# A minibinder against an exodeoxyribonuclease X-like domain

Our target is the exodeoxyribonuclease X-like C-terminal domain-containing protein from Effrenium voratum.

Target sequence: MAMGKRAGAVRVAALCAMAWVLQDAFSMTVSFGKHRGKTMQELVEEDPGYCSWMLQTYREDKENCNPAFKAAAEYLLDQDDIDVEELEQVINFGKYKGQGFKQVMDEDPDYGQWVVGAAEESGNPNFRAFAEFAGEYLEKAEAQASA

Starting binder: DDEEERAELIEIIEQVMFLVRAYIKNPGFRANEPSYADELEAIKKDLEALVENFPEDASKAILLIDEALAAPDDPTELQSIINELDEIREALES

Computed backbone of the complex, before any changes:
Amino acid sequence: MAMGKRAGAVRVAALCAMAWVLQDAFSMTVSFGKHRGKTMQELVEEDPGYCSWMLQTYREDKENCNPAFKAAAEYLLDQDDIDVEELEQVINFGKYKGQGFKQVMDEDPDYGQWVVGAAEESGNPNFRAFAEFAGEYLEKAEAQASA
Amino acid sequence: DDEEERAELIEIIEQVMFLVRAYIKNPGFRANEPSYADELEAIKKDLEALVENFPEDASKAILLIDEALAAPDDPTELQSIINELDEIREALES
Repeated sequence: MAMGKRAGAVRVAALCAMAWVLQDAFSMTVSFGKHRGKTMQELVEEDPGYCSWMLQTYREDKENCNPAFKAAAEYLLDQDDIDVEELEQVINFGKYKGQGFKQVMDEDPDYGQWVVGAAEESGNPNFRAFAEFAGEYLEKAEAQASA
Repeated sequence: DDEEERAELIEIIEQVMFLVRAYIKNPGFRANEPSYADELEAIKKDLEALVENFPEDASKAILLIDEALAAPDDPTELQSIINELDEIREALES
């Protein structure tokens, strides 16, 4: 009885360690697209705009995502050390792809003004979200600059 | 498998069509032409990354962007370019 319990616990621990290793190998490596072969940590660090696009695509139609793509998006959502809300405020288009909304507005507010001018007609949710952020940023900046 | 890259290419083409259409329709958007041109040039780099798997479609999209940049004052030609981009998009979705 006691030996069976200890043997069972040892097997469970070994199986959990094996599952952890297999999960990390699968979850740590992108198996699709232009980033094939990168770890998920490398992907987040090297191309956060792509991560923003992945999360957007997953949220729009997660039931029709390719299984490997779906697993990668869900990996991002499940990591405690990945700030998903921050990733979703990363531009996924154009010349500032990969940069945060606030960073772009701090450094190039004229770009934000340009984006605001066409926001309602865009089919890209990320473009519209940045335009909304930019509009609020510019309104706040204008109020503060009241001379 | 290039299914995810196909979806990426479709979305890039849709973004180009949107930018050119906004450029035609919106005087404020046109007044900031350097932002428009810089945006399209950056998108060409994204398309270049897709040429390996989509040599005909990505290369044609790049050429159409160059044609749009060369004809900023010709809304009829810009609309024709949008229509050609839409044909590529439809073929990719078929």

Every structure and binding outcome here is a computer prediction, and none has been measured.

## Along the binder's first helix

We begin with F18W+L19P+K25F, which scores far below the starting design, our baseline. The binder's F18 normally rests against target A118, E121, S122 and F127, while its L19 only grazes the target and K25 makes no lasting contact. The mutant has no reliable docked pose. Proline inside a helix is a natural suspect, since it breaks backbone hydrogen bonding, but we cannot separate the swaps.

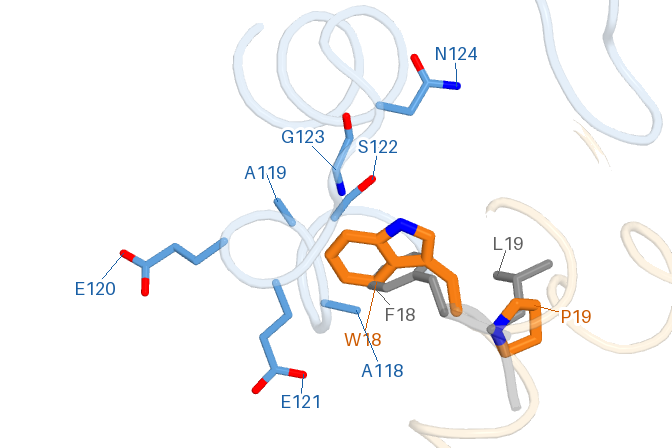
F18W+L19P overlaid on the baseline pose near target A118, E121 and S122, with old side chains gray, new ones orange and target residues blue. Each close-up shows one of several predicted models, with close polar atoms joined by dashes; the text follows the consensus of the predictions, so the two can differ.

Now take E8M alone: it lands far below the baseline. The binder's E8 forms a salt bridge with target K34 and lies against W53. Methionine could still cover an aromatic ring, but it cannot pair with lysine. The model finds no convincing placement, which suggests that the charge matters here.

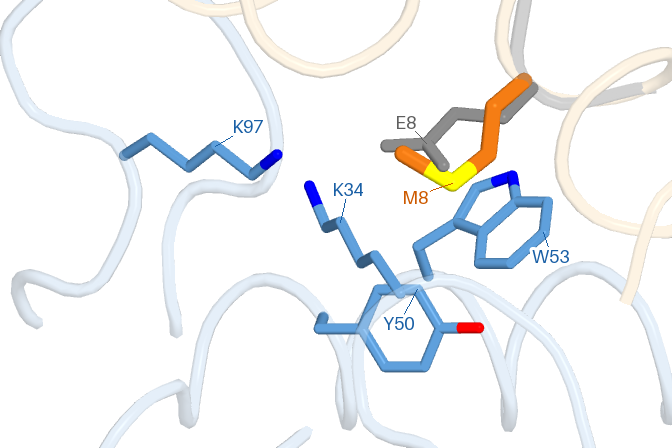
E8M overlaid on the baseline pose, beside target K34, Y50 and W53.

E4Q+F18I also scores far below the baseline. The binder's E4 sits against target F32, N66 and F69, and hydrogen-bonds to N66. Glutamine keeps that shape without the charge, while isoleucine removes the ring at position 18. With the docking now uncertain, either swap could be responsible.

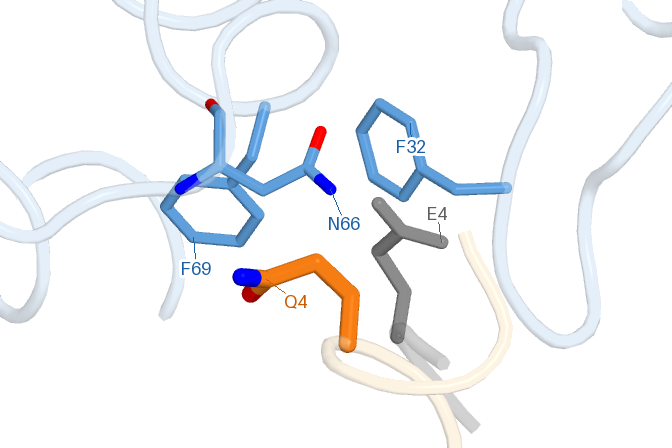
E4Q beside target F32, N66 and F69.

## The third helix and the binder's loops

With K25D+A42I, the design falls far below the baseline and has no dependable pose. The binder's A42, in helix 3, fits against target G94 and K95. A branched isoleucine may be too bulky there, although the charge reversal at position 25 could also contribute.

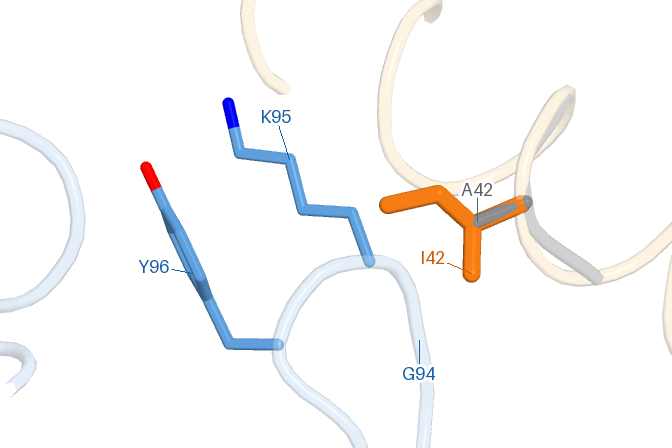
A42I overlaid on the baseline pose, next to target G94 and K95.

Next comes Q15N+N26D, scoring far below the baseline. The binder's Q15 only brushes target F93, S122, N124 and F127. Its loop residue N26 hydrogen-bonds to the backbone of target G117, and aspartate lacks asparagine's side-chain donor. That might matter, but there is no trustworthy complex in which to check.

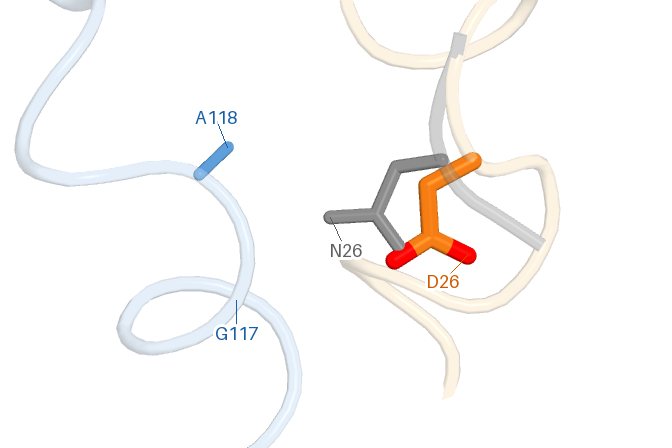
N26D overlaid on the baseline pose, near target G117 and A118.

The single swap N32Y puts us far below the baseline. In the starting binder, this small loop residue leans on target W114. You might expect tyrosine to stack well on tryptophan, yet the mutant fails to dock convincingly. Perhaps the ring has no room, or the loop needs asparagine to hold its shape.

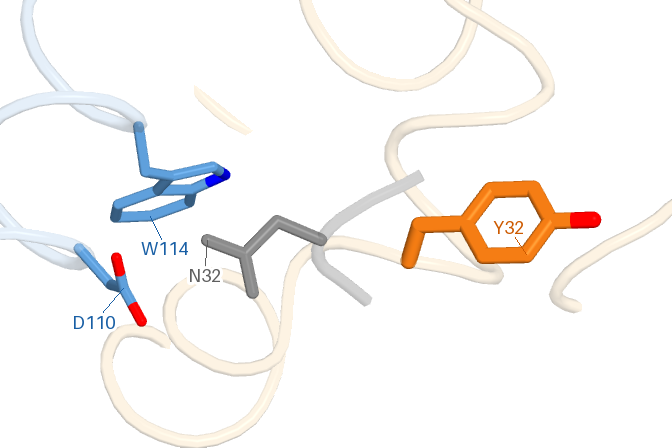
N32Y overlaid on the baseline pose, near target D110 and W114.

## Facing target W53 and its neighbors

E8D+E11T scores far below the baseline. Both binder glutamates touch target W53, with E8 also pairing with K34 and E11 hydrogen-bonding to W53. Aspartate keeps the charge, but both replacements are shorter. Lost reach is a plausible explanation, though no firm pose emerges to support it.

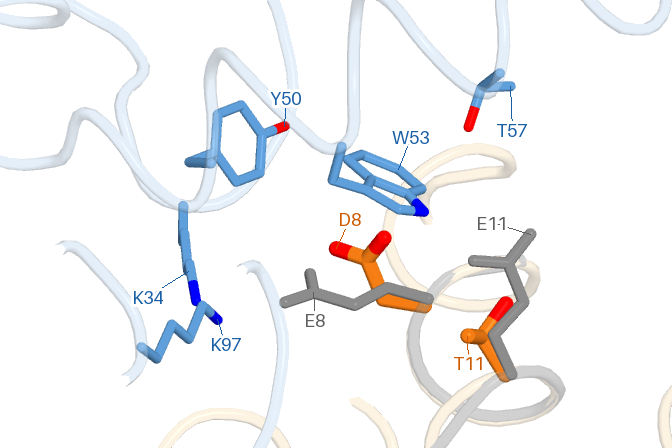
E8D+E11T overlaid on the baseline pose, facing target K34, Y50 and W53.

What about Q15N on its own? It comes in far below the baseline, with its placement unresolved. So removing just one methylene is enough, and the earlier Q15N+N26D result tells us little about N26D. The glutamine's faint contacts do not explain an effect this large.

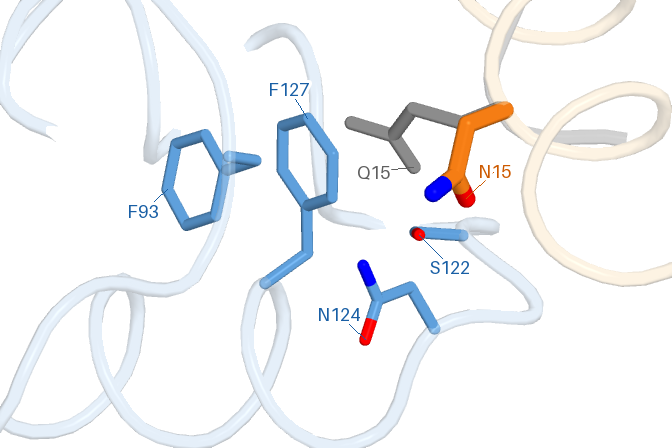
Q15N among target F93, S122, N124 and F127.

We turn to E4V+E11Y+E39D, which scores above the baseline. The binder's V4 gives up the hydrogen bond to target N66 but still sits against F32, N66 and F69, a largely aromatic patch that should suit valine. Y11 keeps contact with W53, trades its hydrogen bond there for bonds to N92 and N124, and removes a negative charge near target E60. D39 retains the hydrogen bonds to Y111 and the K95 backbone, with less packing.

Elsewhere, binder E3 now bonds to target N66, Q15 bonds to N124, and E8 meets Y50. In exchange, binder E5 loses its bond to the K34 backbone, and F29 and N32 lose contacts with W114. No single swap can claim the gain, and all three enter the new baseline.

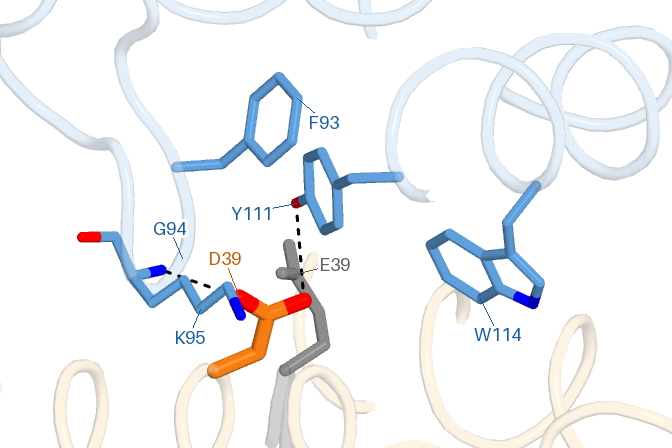
E39D beside target G94, K95, Y111 and W114.

From there, V4E+F18T drops far below the baseline. The restored binder E4 touches the same target residues as valine, without regaining its bond to N66. T18 actually adds contacts, hydrogen-bonding to target S122 and reaching A118 and F127, and binder Q15 meets F93. However, binder E8 loses its packing against Y50 and W53. That loss, or a charge against the aromatic patch, may outweigh the additions.

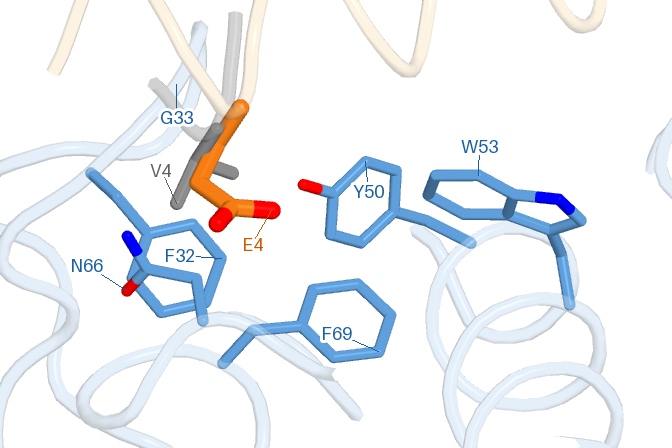
V4E among target F32, W53, N66 and F69.

The mutant V4Y+Y11F+D38I scores far below the baseline and cannot be placed with confidence. Tyrosine may crowd the site that binder V4 occupies. Phenylalanine lacks the hydroxyl with which Y11 can bond to target N92 and N124. And isoleucine cannot keep the salt bridge from binder D38 to target K95. Any of these could account for the drop.

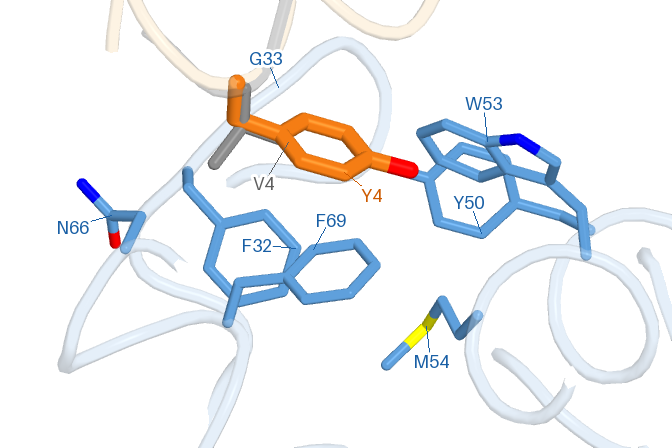
V4Y overlaid on the baseline pose, near target F32, W53 and F69.

For D2I+N26D, the result is far below the baseline, again without a credible pose. The binder's D2 forms a salt bridge with target R36 and a hydrogen bond to the G33 backbone, which an isoleucine side chain cannot supply. Binder N26 hardly reaches G117 and A118 in this baseline. That makes D2I the more obvious suspect, but N26D is not cleared.

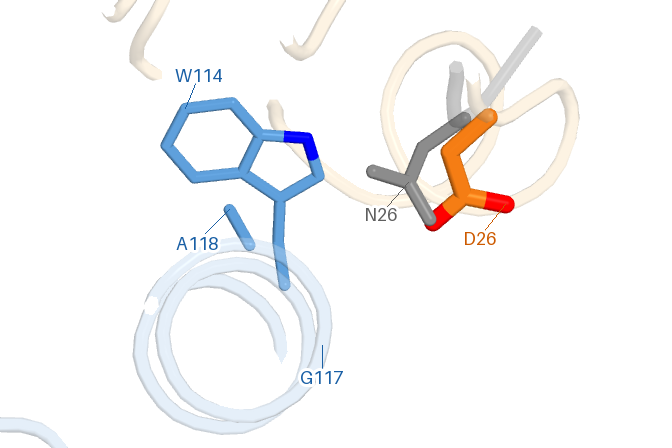
N26D overlaid on the baseline pose, near target W114, G117 and A118.

## Around target W114 and S122

S35H, a single swap in helix 3, scores above the baseline. The binder's serine touches only target Y111. Histidine lies against both Y111 and W114 and hydrogen-bonds to K95. A polar ring seems well suited to a spot where aromatic side chains meet a lysine, and here the gain belongs to one swap. We carry H35 forward.

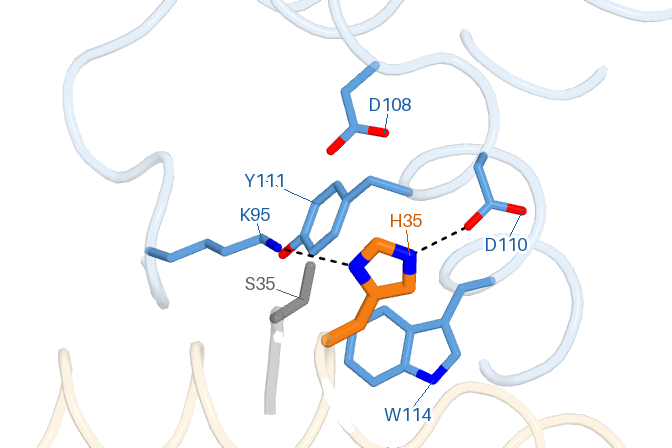
S35H beside target K95, Y111 and W114.

Adding F18E+A22I lifts the design above that baseline. Going in, binder F18 covers target A118, E121, S122 and F127, while A22 scarcely reaches A118 and E121. Afterwards, I22 packs against A118, E121 and S122, and E18 hydrogen-bonds to S122 and the G123 backbone.

Nearby, binder N26 gains a bond to target E121. Binder Q15 moves from N124 to F93 and the N92 backbone, and Y11 stops packing against N124. One reading is that isoleucine takes over the packing while glutamate serves the polar loop. This might explain the contrast with earlier mutants at position 18, though those also carry other swaps. Both changes join the baseline.

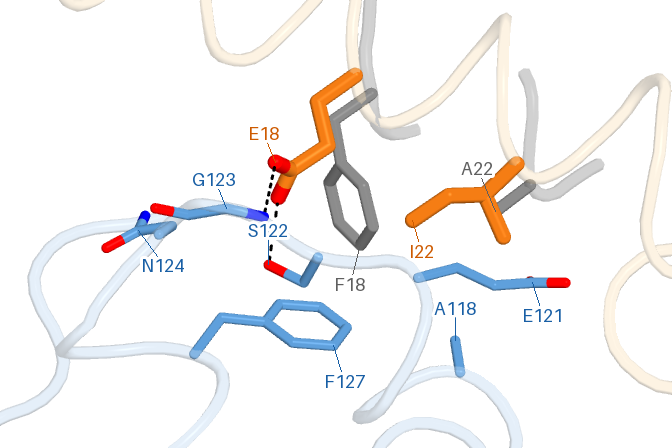
F18E+A22I facing target A118, E121, S122 and G123.

Y36F+A49E+P72L scores about level with the baseline, so we do not keep it. Binder F36 rests on target W114 just as tyrosine does, suggesting that the hydroxyl is dispensable. E49 picks up a salt bridge to target K34, and position 72 stays out of steady contact. The added charge pair brings no clear net benefit in this combination.

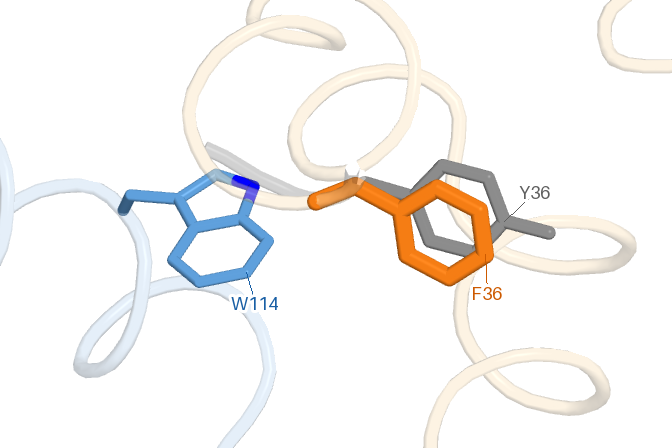
Y36F against target W114.

E3D+V4H+F29Y comes out far below the baseline, with no well-defined pose. Aspartate may be too short to keep the bond from binder E3 to target N66. Histidine puts a larger, polar group against F32 and F69. Tyrosine adds a hydroxyl where binder F29 lies against W114 and A118. We cannot tell which matters most.

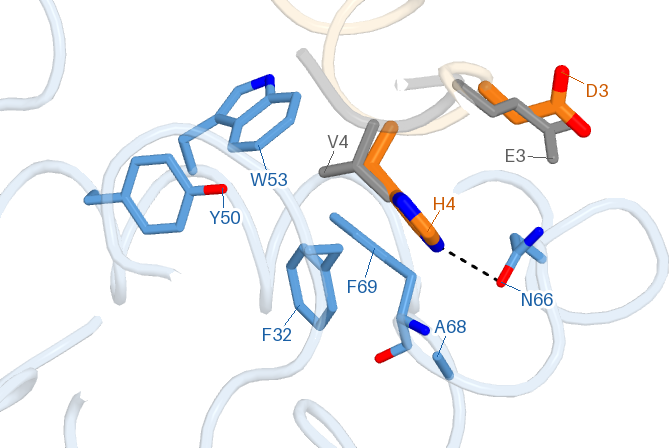
E3D+V4H near target F32, N66 and F69.

## What this target wants

The best design carries E4V+E11Y+F18E+A22I+S35H+E39D. It scores far above the start, and its interface is predicted with confidence.

Final binder: DDEVERAELIYIIEQVMELVRIYIKNPGFRANEPHYADDLEAIKKDLEALVENFPEDASKAILLIDEALAAPDDPTELQSIINELDEIREALES

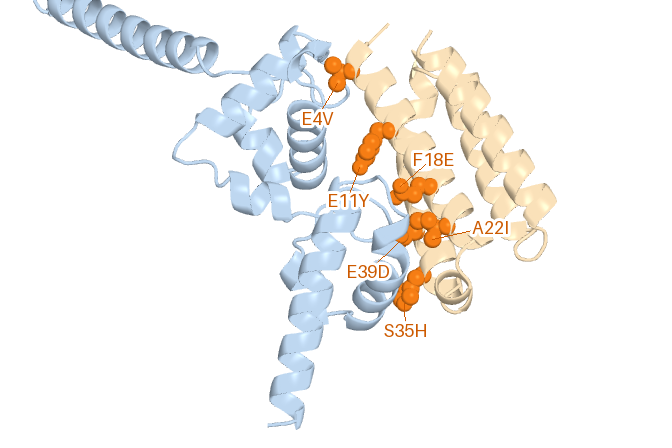
The whole final complex, with the target pale blue, the binder pale orange and side chains that differ from the start as orange spheres.

At the binder's N-terminal end, the predictions favor acidic D2 and E8 opposite target R36 and K34, E3 bonding to N66, and a compact hydrophobic V4 against F32 and F69. Further along helix 1, they favor Y11, whose ring meets W53 and which bonds to N92 and N124, and a full-length glutamine at 15. Polar E18 and hydrophobic I22, supported only as a pair, serve the target stretch from A118 to G123.

Around target W114, the favored arrangement has rings at binder positions 29, 35 and 36, with a small N32. H35 is the one improvement shown in isolation, and it keeps its aromatic contacts in the final model, though not its bond to K95. On helix 3, acidic D38 and D46 pair with target K95 and K97, D39 bonds to Y111 and the K95 backbone, and A42 stays small.

The clearest things to avoid are E8M, Q15N and N32Y, each of which alone sharply lowers predicted binding in the starting design. With less certainty, because they come in combinations, the predictions also disfavor proline in helix 1, rings at position 4, bulk at 42, aspartate at 26, and removing the acids at 2 and 38.